# Mutating a minibinder against RecU

The target is the Holliday junction resolvase RecU from Mycoplasmopsis pulmonis.

Target sequence: MIKKNRGMFLEKVINQSIDFYNLNDLALFEKKATPKVSKTSGVIIHKKSTVDYIGIYQGIFIAFEAKSFSGKNFSLSNIKNHQHEYLEKINKHKGLGFYFFFHEDEEKFYLMESKKLNNLTKKSISIEQIKKNALQIELSFPGIVDFLPWVKSLINN

Starting binder, 64 residues: MPRKTLEELQAEYEEIRRAAEREHDREWDARGDPDPAERREARFRLLNRLLDPWGEAYRAWQAQ

The predicted pose of the binder on its target:
């Protein structure tokens, strides 16, 4: 049985949020296309994906990866090395890389700079550790998570 | 002909959302021995459904 409603909620929220920004000329964001080969022949090519979303806001290049999870821990195996490395390269070049977490049990969103994962030595990060290192943020009218004020606070500091 | 302010529109749709969530919770709280996975799936079905009216209302207001 496919559980579409749970798996698509975060993507729908983010897509509405970036559409809101694009439509109102507040920023320019897009969901990146992933050049992956389908499973038609049973051949899977893993490379070429960077991150889910990129954009520009007030001259700053922004990239983020969206992750939904449930339970007490988020497994870091759900973040591919090249995804994290891309976000860190963005940070190195004065951009902003982050993770957009959705914790299904709480129905809450967390925005966490990707650099916060660089100090972890374990295979997972707990929801408690995410709360200590991230901004908790709510869904708001008109059906978005308004993440640009948080981004602005980071680039102005 | 006066039109709703953005603040009035926001308050109306927040109340619509809260009312739908209260009704959803009432229905599921009243069920005997609900499967937690079924309740969770129904919850996300509601959340996905509630996103569309907000965006539609805002775009209609903006186009006036």
């Amino acid at each position: 049985m496919i559980k579409k409603n749970r798996g698509m909620f975060l993507e729908k929220v983010i897509n509405q949020s970036i559409d809101f920004y694009n439509l109102n000329d507040l920023a320019l964001f897009e969901k990146k296309a992933t050049p992956k080969v389908s499973k038609t022949s049973g051949v899977i090519i893993h490379k070429k994906s960077t991150v889910d979303y990129i954009g520009i806001y007030q001259g700053i290049f922004i990239a983020f990866e969206a992750k939904s999870f449930s339970g007490k821990n988020f497994s870091l195996s759900n973040i591919k090395n090249h995804q994290h490395e891309y976000l860190e390269k963005i940070n190195k070049h004065k951009g902003l890389g982050f993770y957009f977490f959705f914790h299904e049990d709480e129905e809450k969103f967390y925005l966490m700079e990707s650099k916060k994962l660089n100090n972890l030595t374990k295979k997972s990060i707990s929801i408690e550790q995410i709360k200590k290192n991230a901004l908790q943020i709510e869904l708001s009218f008109p059906g978005i998570v308004d993440f640009l004020p948080w981004v602005k606070s980071l680039i102005n500091n | 002909m006066p039109r709703k302010t953005l603040e009035e529109l926001q308050a109306e749709y927040e109340e619509i959302r809260r009312a739908a969530e209260r009704e959803h919770d009432r229905e599921w709280d009243a069920r005997g021995d609900p499967d937690p996975a079924e309740r969770r799936e129904a919850r996300f079905r509601l959340l996905n459904r509630l996103l569309d009216p907000w965006g539609e209302a805002y775009r209609a207001w903006q186009a006036q």

The target site combines hydrophobic residues (F9, V13, F20, L139, F141) with charged ones (R6, K12, D105, E107). The binder meets it mainly through helix 2, while helix 1 touches target F141. All structures and binding outcomes here are computed, not measured, and may be mistaken.

Each mutant is built from and compared with the reference, the best design so far.

## R40V

Problem: What happens when valine replaces R40 in binder helix 2?

Solution: Computed binding drops sharply. R40 lies against the like-charged target R6 and forms a salt bridge with target D105. Valine cannot make that bridge, but the mutant has no reliable placement, leaving the cause uncertain.

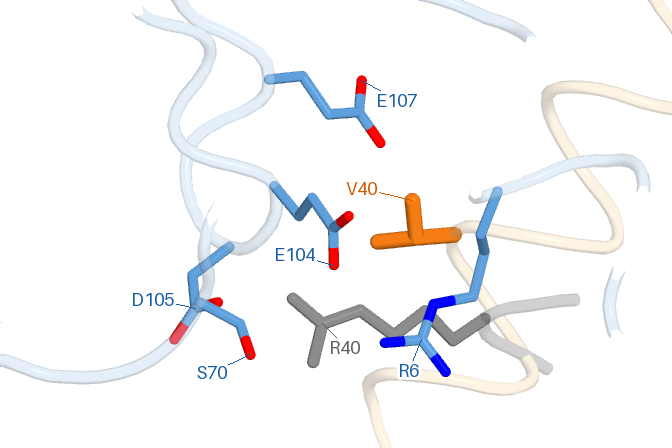
R40V overlaid on the reference pose, with the old side chain gray, the new orange, and target residues including R6 and D105 blue. Each close-up shows one of several predicted models, with close polar atoms joined by dashes; the text goes by what most predictions agree on, which may be fewer bonds.

## L47R

Problem: How does arginine fare at binder position 47?

Solution: It underperforms badly in silico. L47 rests against target F9 and E107. The mutant's pose is uncertain, but burying a charge beside an aromatic ring may cost more than the nearby acid repays.

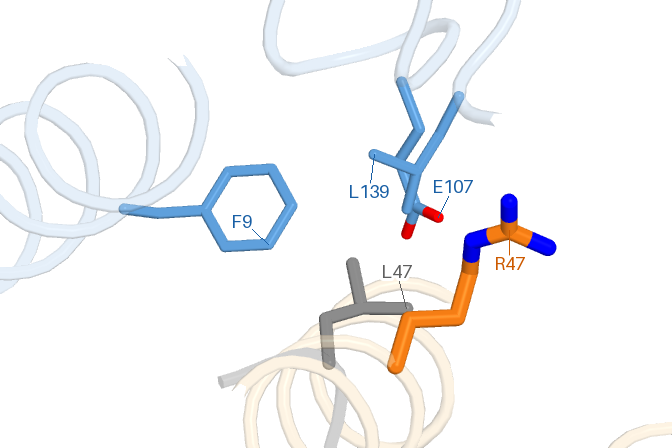
L47R with target F9, E107 and L139.

## F44W

Problem: What does a larger aromatic do at binder position 44?

Solution: The mutant is predicted to bind more weakly. F44 nestles among target N5, R6, F9, F102 and E104. Tryptophan may be too bulky there, though no dependable pose confirms this.

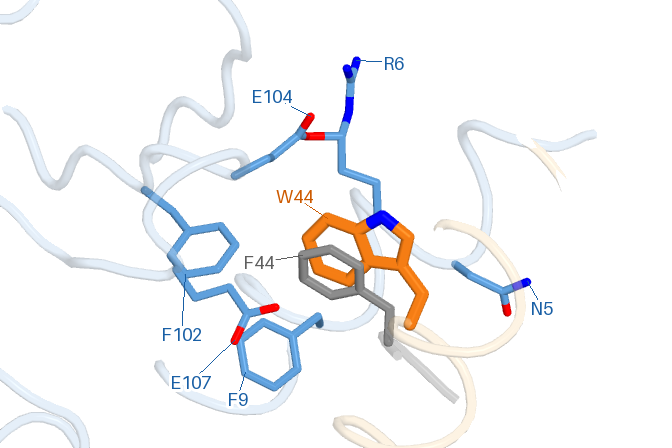
F44W among target N5, R6, F9, F102 and E104.

## R43Q

Problem: What follows from changing binder R43 to glutamine?

Solution: The predicted effect is strongly negative. R43 forms a salt bridge with target E107, which a neutral amide cannot reproduce. That loss plausibly matters, although the mutant's contacts are unresolved.

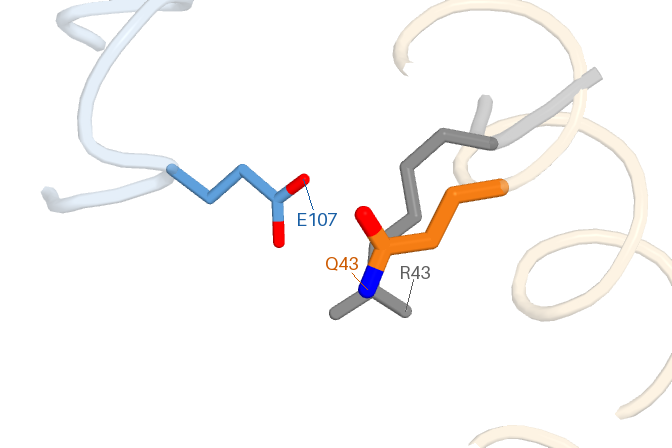
R43Q overlaid on the reference pose, beside target E107.

## R43M

Problem: And if binder R43 becomes methionine?

Solution: Computed binding falls steeply, and the placement is again unreliable. Methionine keeps much of arginine's length, so both replacements suggest that target E107 favors a positive partner.

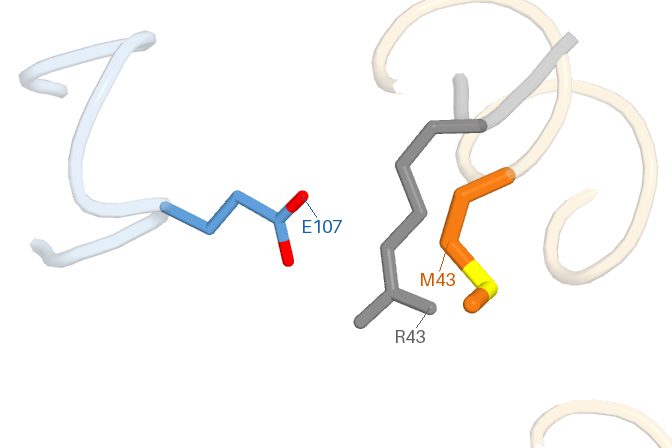
R43M superimposed on the reference pose, near target E107.

## A37E

Problem: What does glutamate do at position 37 of binder helix 2?

Solution: It outperforms alanine in silico. A37 has no steady target contact, whereas E37 forms a salt bridge with target R6. Binder E41 also pairs with that arginine and trades packing against target N5 for a hydrogen bond to its backbone. Complementary charge likely explains the gain, and this mutant becomes the reference.

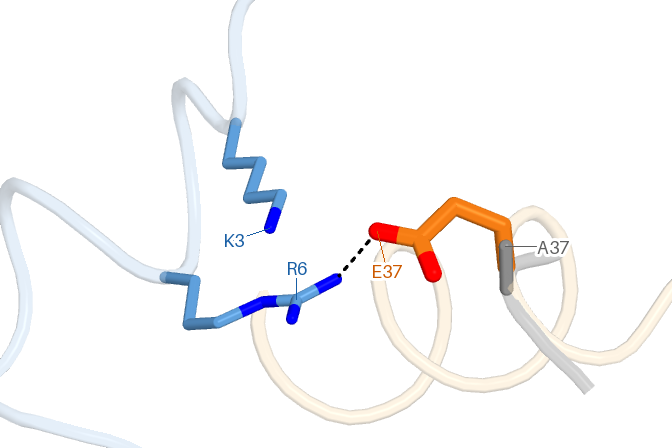
A37E with target K3 and R6.

## F44N

Problem: How does asparagine compare with binder F44?

Solution: Predicted binding is far weaker, with no trustworthy pose. A small polar group probably cannot fill the ring's place beside target F9 and F102. Together with F44W, this suggests a close fit for phenylalanine.

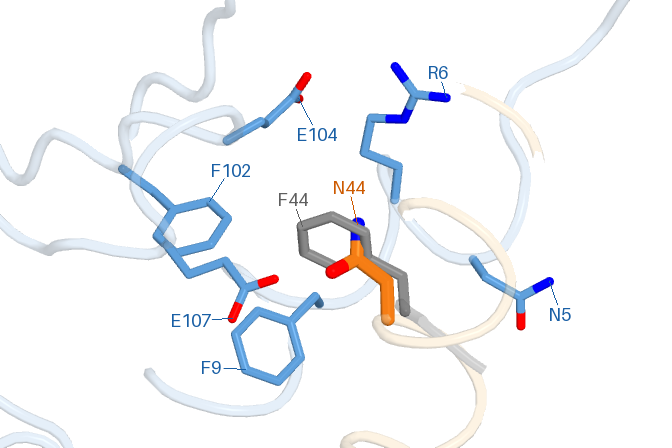
F44N overlaid on the reference pose, among target N5, R6, F9 and F102.

## R45V

Problem: What changes with valine in place of binder R45?

Solution: Computed binding holds about level, so the reference stays. Both side chains touch target N5, although binder E41 loses its hydrogen bond to that residue's backbone. The charge at position 45 appears dispensable.

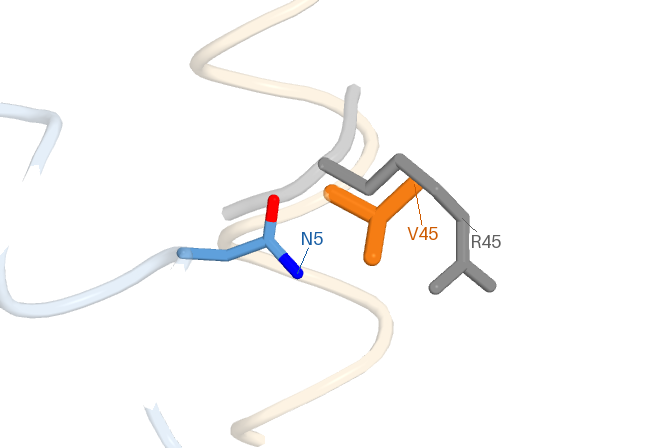
R45V beside target N5.

## R40E

Problem: What does reversing the charge of binder R40 do?

Solution: The mutant greatly underperforms in silico. In this reference, R40 lies against target R6 without the bridge to target D105. An acid might seem suited to that arginine, but target acids are also close and could repel it. The uncertain pose leaves this open.

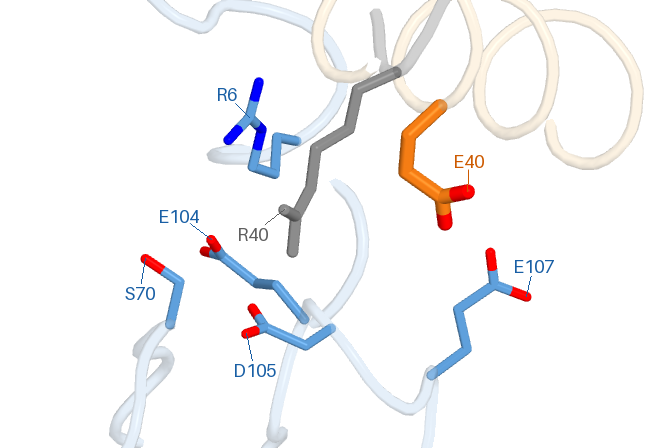
R40E superimposed on the reference pose, with target R6, E104, D105 and E107.

## Y58S

Problem: How does serine fare at position 58, late in binder helix 2?

Solution: Computed binding goes down. Y58 contacts target F20, F141 and P142 and hydrogen-bonds to target N24. Serine, apparently too short, keeps only P142. Binder L47 also loses contact with target E107.

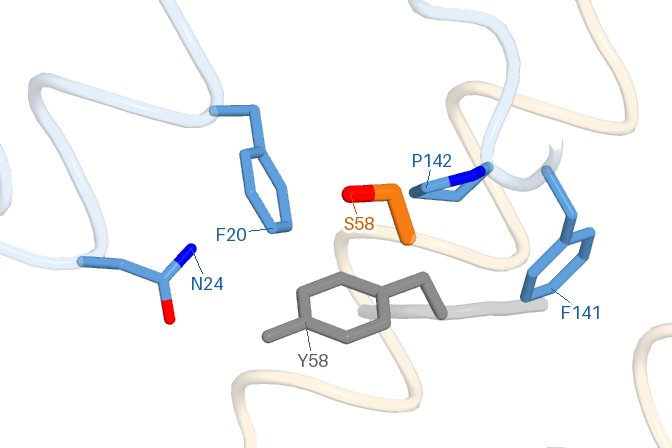
Y58S with target F20, N24, F141 and P142.

## Y58L

Problem: What about leucine at binder position 58?

Solution: The predicted effect is negative. Of tyrosine's target partners, leucine retains only F20. Hydrophobicity alone seems a poor substitute for a broad ring with a hydrogen-bonding hydroxyl.

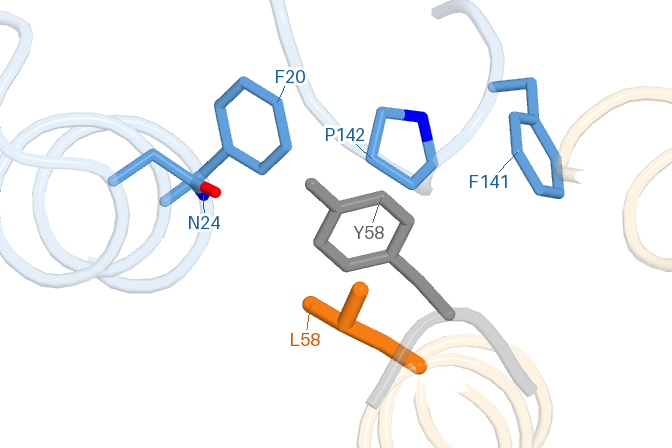
Y58L near target F20, N24, F141 and P142.

## W54M

Problem: What happens when methionine replaces W54 in binder helix 2?

Solution: The mutant is predicted to bind more tightly and becomes the reference, keeping A37E. W54 spans the target loop from L139 to G143, while M54 touches only F141, P142 and G143. Binder E41 also loses its bridge to target R6. A flexible chain may fit more comfortably, but the contacts do not explain the gain.

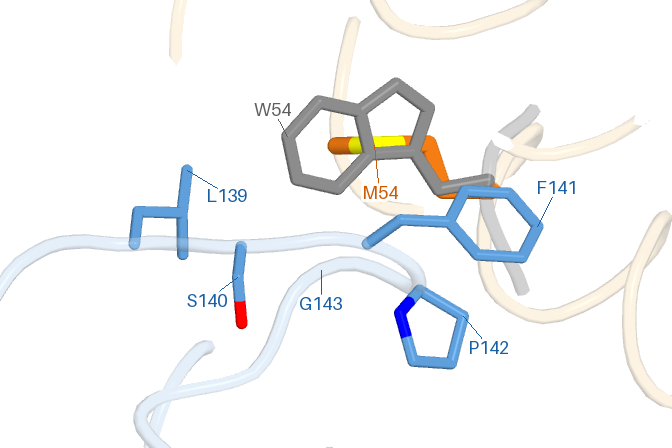
W54M along target residues L139 to G143.

## Y58L with M54 present

Problem: How does binder Y58L fare in this new reference?

Solution: It underperforms by a wide margin in silico. Leucine touches target F20 and P142 but gives up F141 and the N24 hydrogen bond. Binder L9 and L47 lose target F141 and E107, respectively, suggesting a wider disturbance.

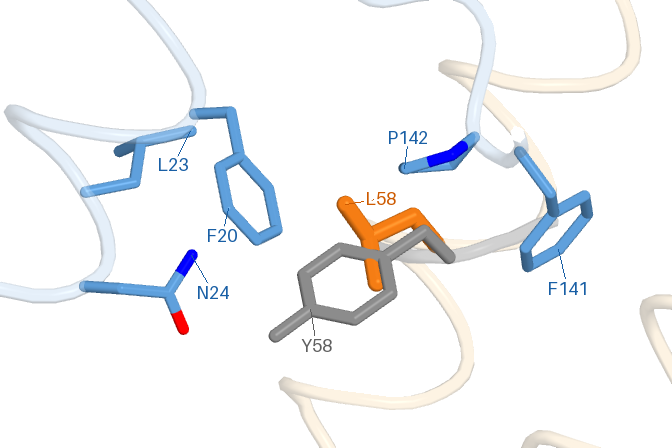
Y58L with target F20, L23, N24, F141 and P142.

## R40H

Problem: What does histidine do at binder position 40?

Solution: Computed binding drops sharply. Histidine touches and hydrogen-bonds to target R6 but lacks the bridge to target D105 present in this reference. Binder E41 loses its hydrogen bond to the backbone of target N5, which may contribute.

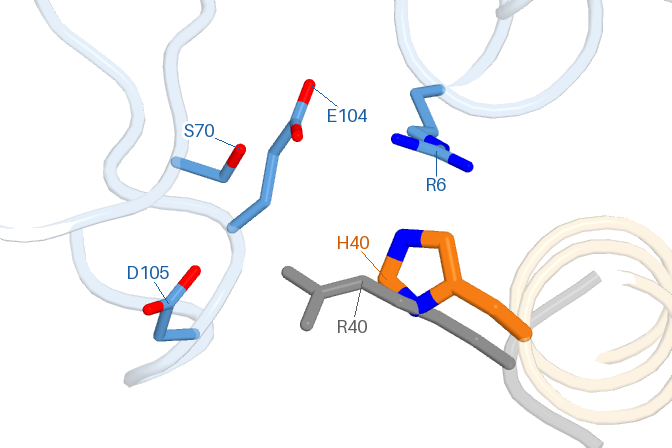
R40H near target R6, E104 and D105.

## R40A

Problem: And if binder R40 is trimmed to alanine?

Solution: Predicted binding is essentially unchanged, and the reference keeps R40. Alanine only grazes target R6, so relief from repulsion may offset the lost bridge to target D105. That bridge alone therefore cannot explain the other results here. Valine, glutamate and histidine may bring their own shape or charge penalties, though the first two occur in earlier references.

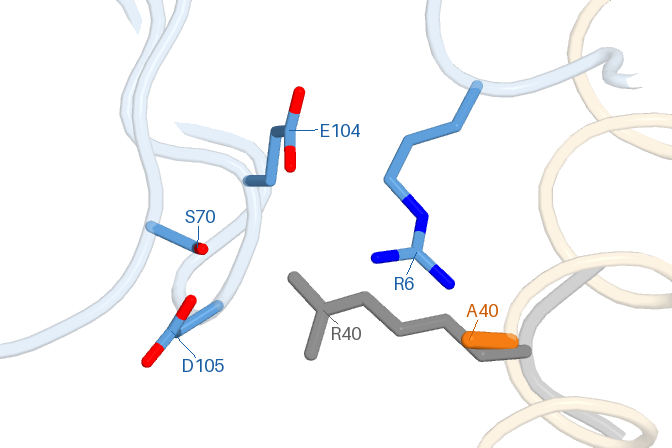
R40A with target R6, E104 and D105.

## E38N

Problem: What is the effect of asparagine replacing binder E38?

Solution: The mutant is predicted to bind more weakly. Neither residue steadily touches the target, so contacts offer no explanation. Asparagine's lower helix propensity might unsettle helix 2.

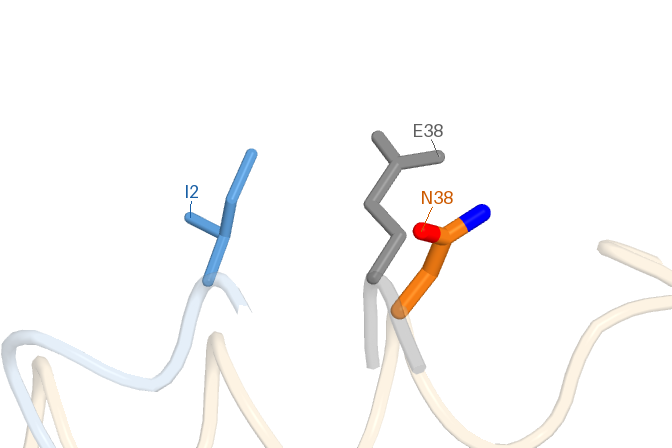
E38N with target I2.

## Y58N

Problem: How does asparagine compare with binder Y58?

Solution: The predicted effect is strongly negative. Asparagine keeps target P142 but loses F20, F141 and the N24 hydrogen bond, and binder M54 loses target F141 too. Like serine and leucine, it probably lacks tyrosine's reach.

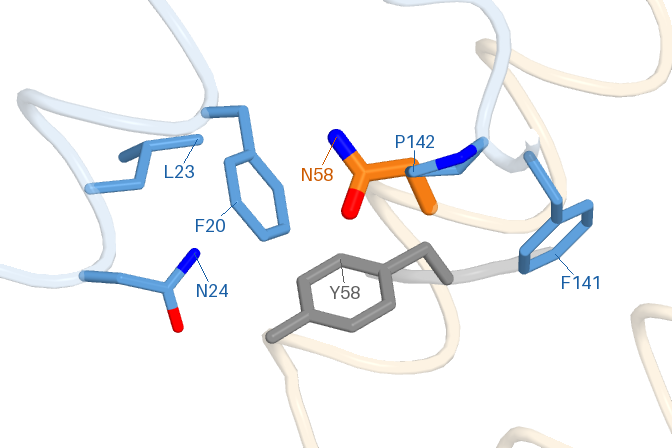
Y58N among target F20, N24, F141 and P142.

## R17W

Problem: What does tryptophan do at position 17 of binder helix 1?

Solution: Computed binding goes up, making this the reference. R17 only brushes target L139, whereas W17 packs against it. Covering that leucine with a broad ring plausibly helps, and binder E41 regains its bridge to target R6. The gain comes despite binder L47, M54 and Y58 losing target E107, G143 and F141, respectively.

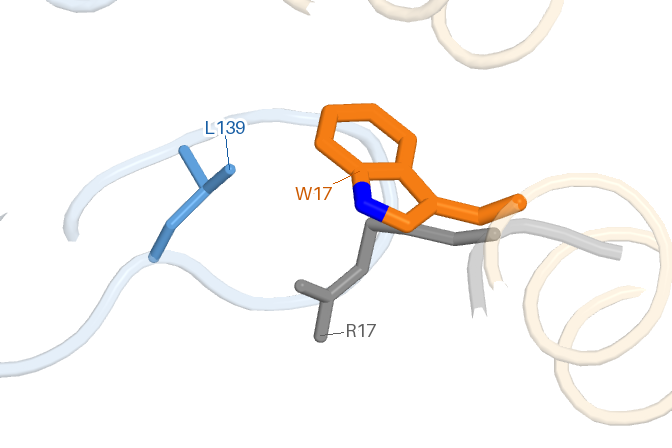
R17W beside target L139.

## The resulting design

The best design carries R17W, A37E and W54M. It far outperforms the start in silico, and its interface is confidently predicted.

Final sequence: MPRKTLEELQAEYEEIWRAAEREHDREWDARGDPDPEERREARFRLLNRLLDPMGEAYRAWQAQ

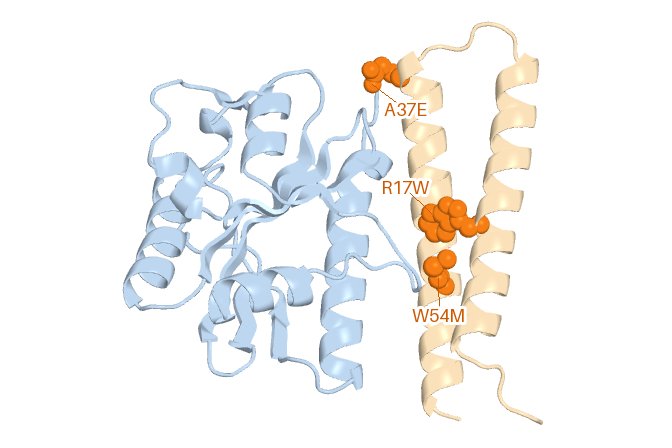
The final complex, with the target pale blue, the binder pale orange and the mutated side chains as orange spheres.

## What this target wants

The predictions favor a hydrophobic center, with binder F44 and L47 against target F9. Binder L51 joins them, while N48 and D52 make polar contacts with target K12, though these positions are untested. Along the target's L139 to P142 loop, the favored binder residues are tryptophan at 17 and methionine at 54. Tyrosine at 58 supplies both packing against target F20 and a hydrogen bond to target N24.

Charge pairing is also favored, with binder E37 and E41 facing target R6 and binder R43 facing target E107. Binder position 45 tolerates valine, and 40 accepts arginine or alanine.

In the binder, the predictions disfavor arginine at 47, tryptophan or asparagine at 44, neutral replacements at 43, shorter side chains at 58, asparagine at 38, and valine, glutamate or histidine at 40.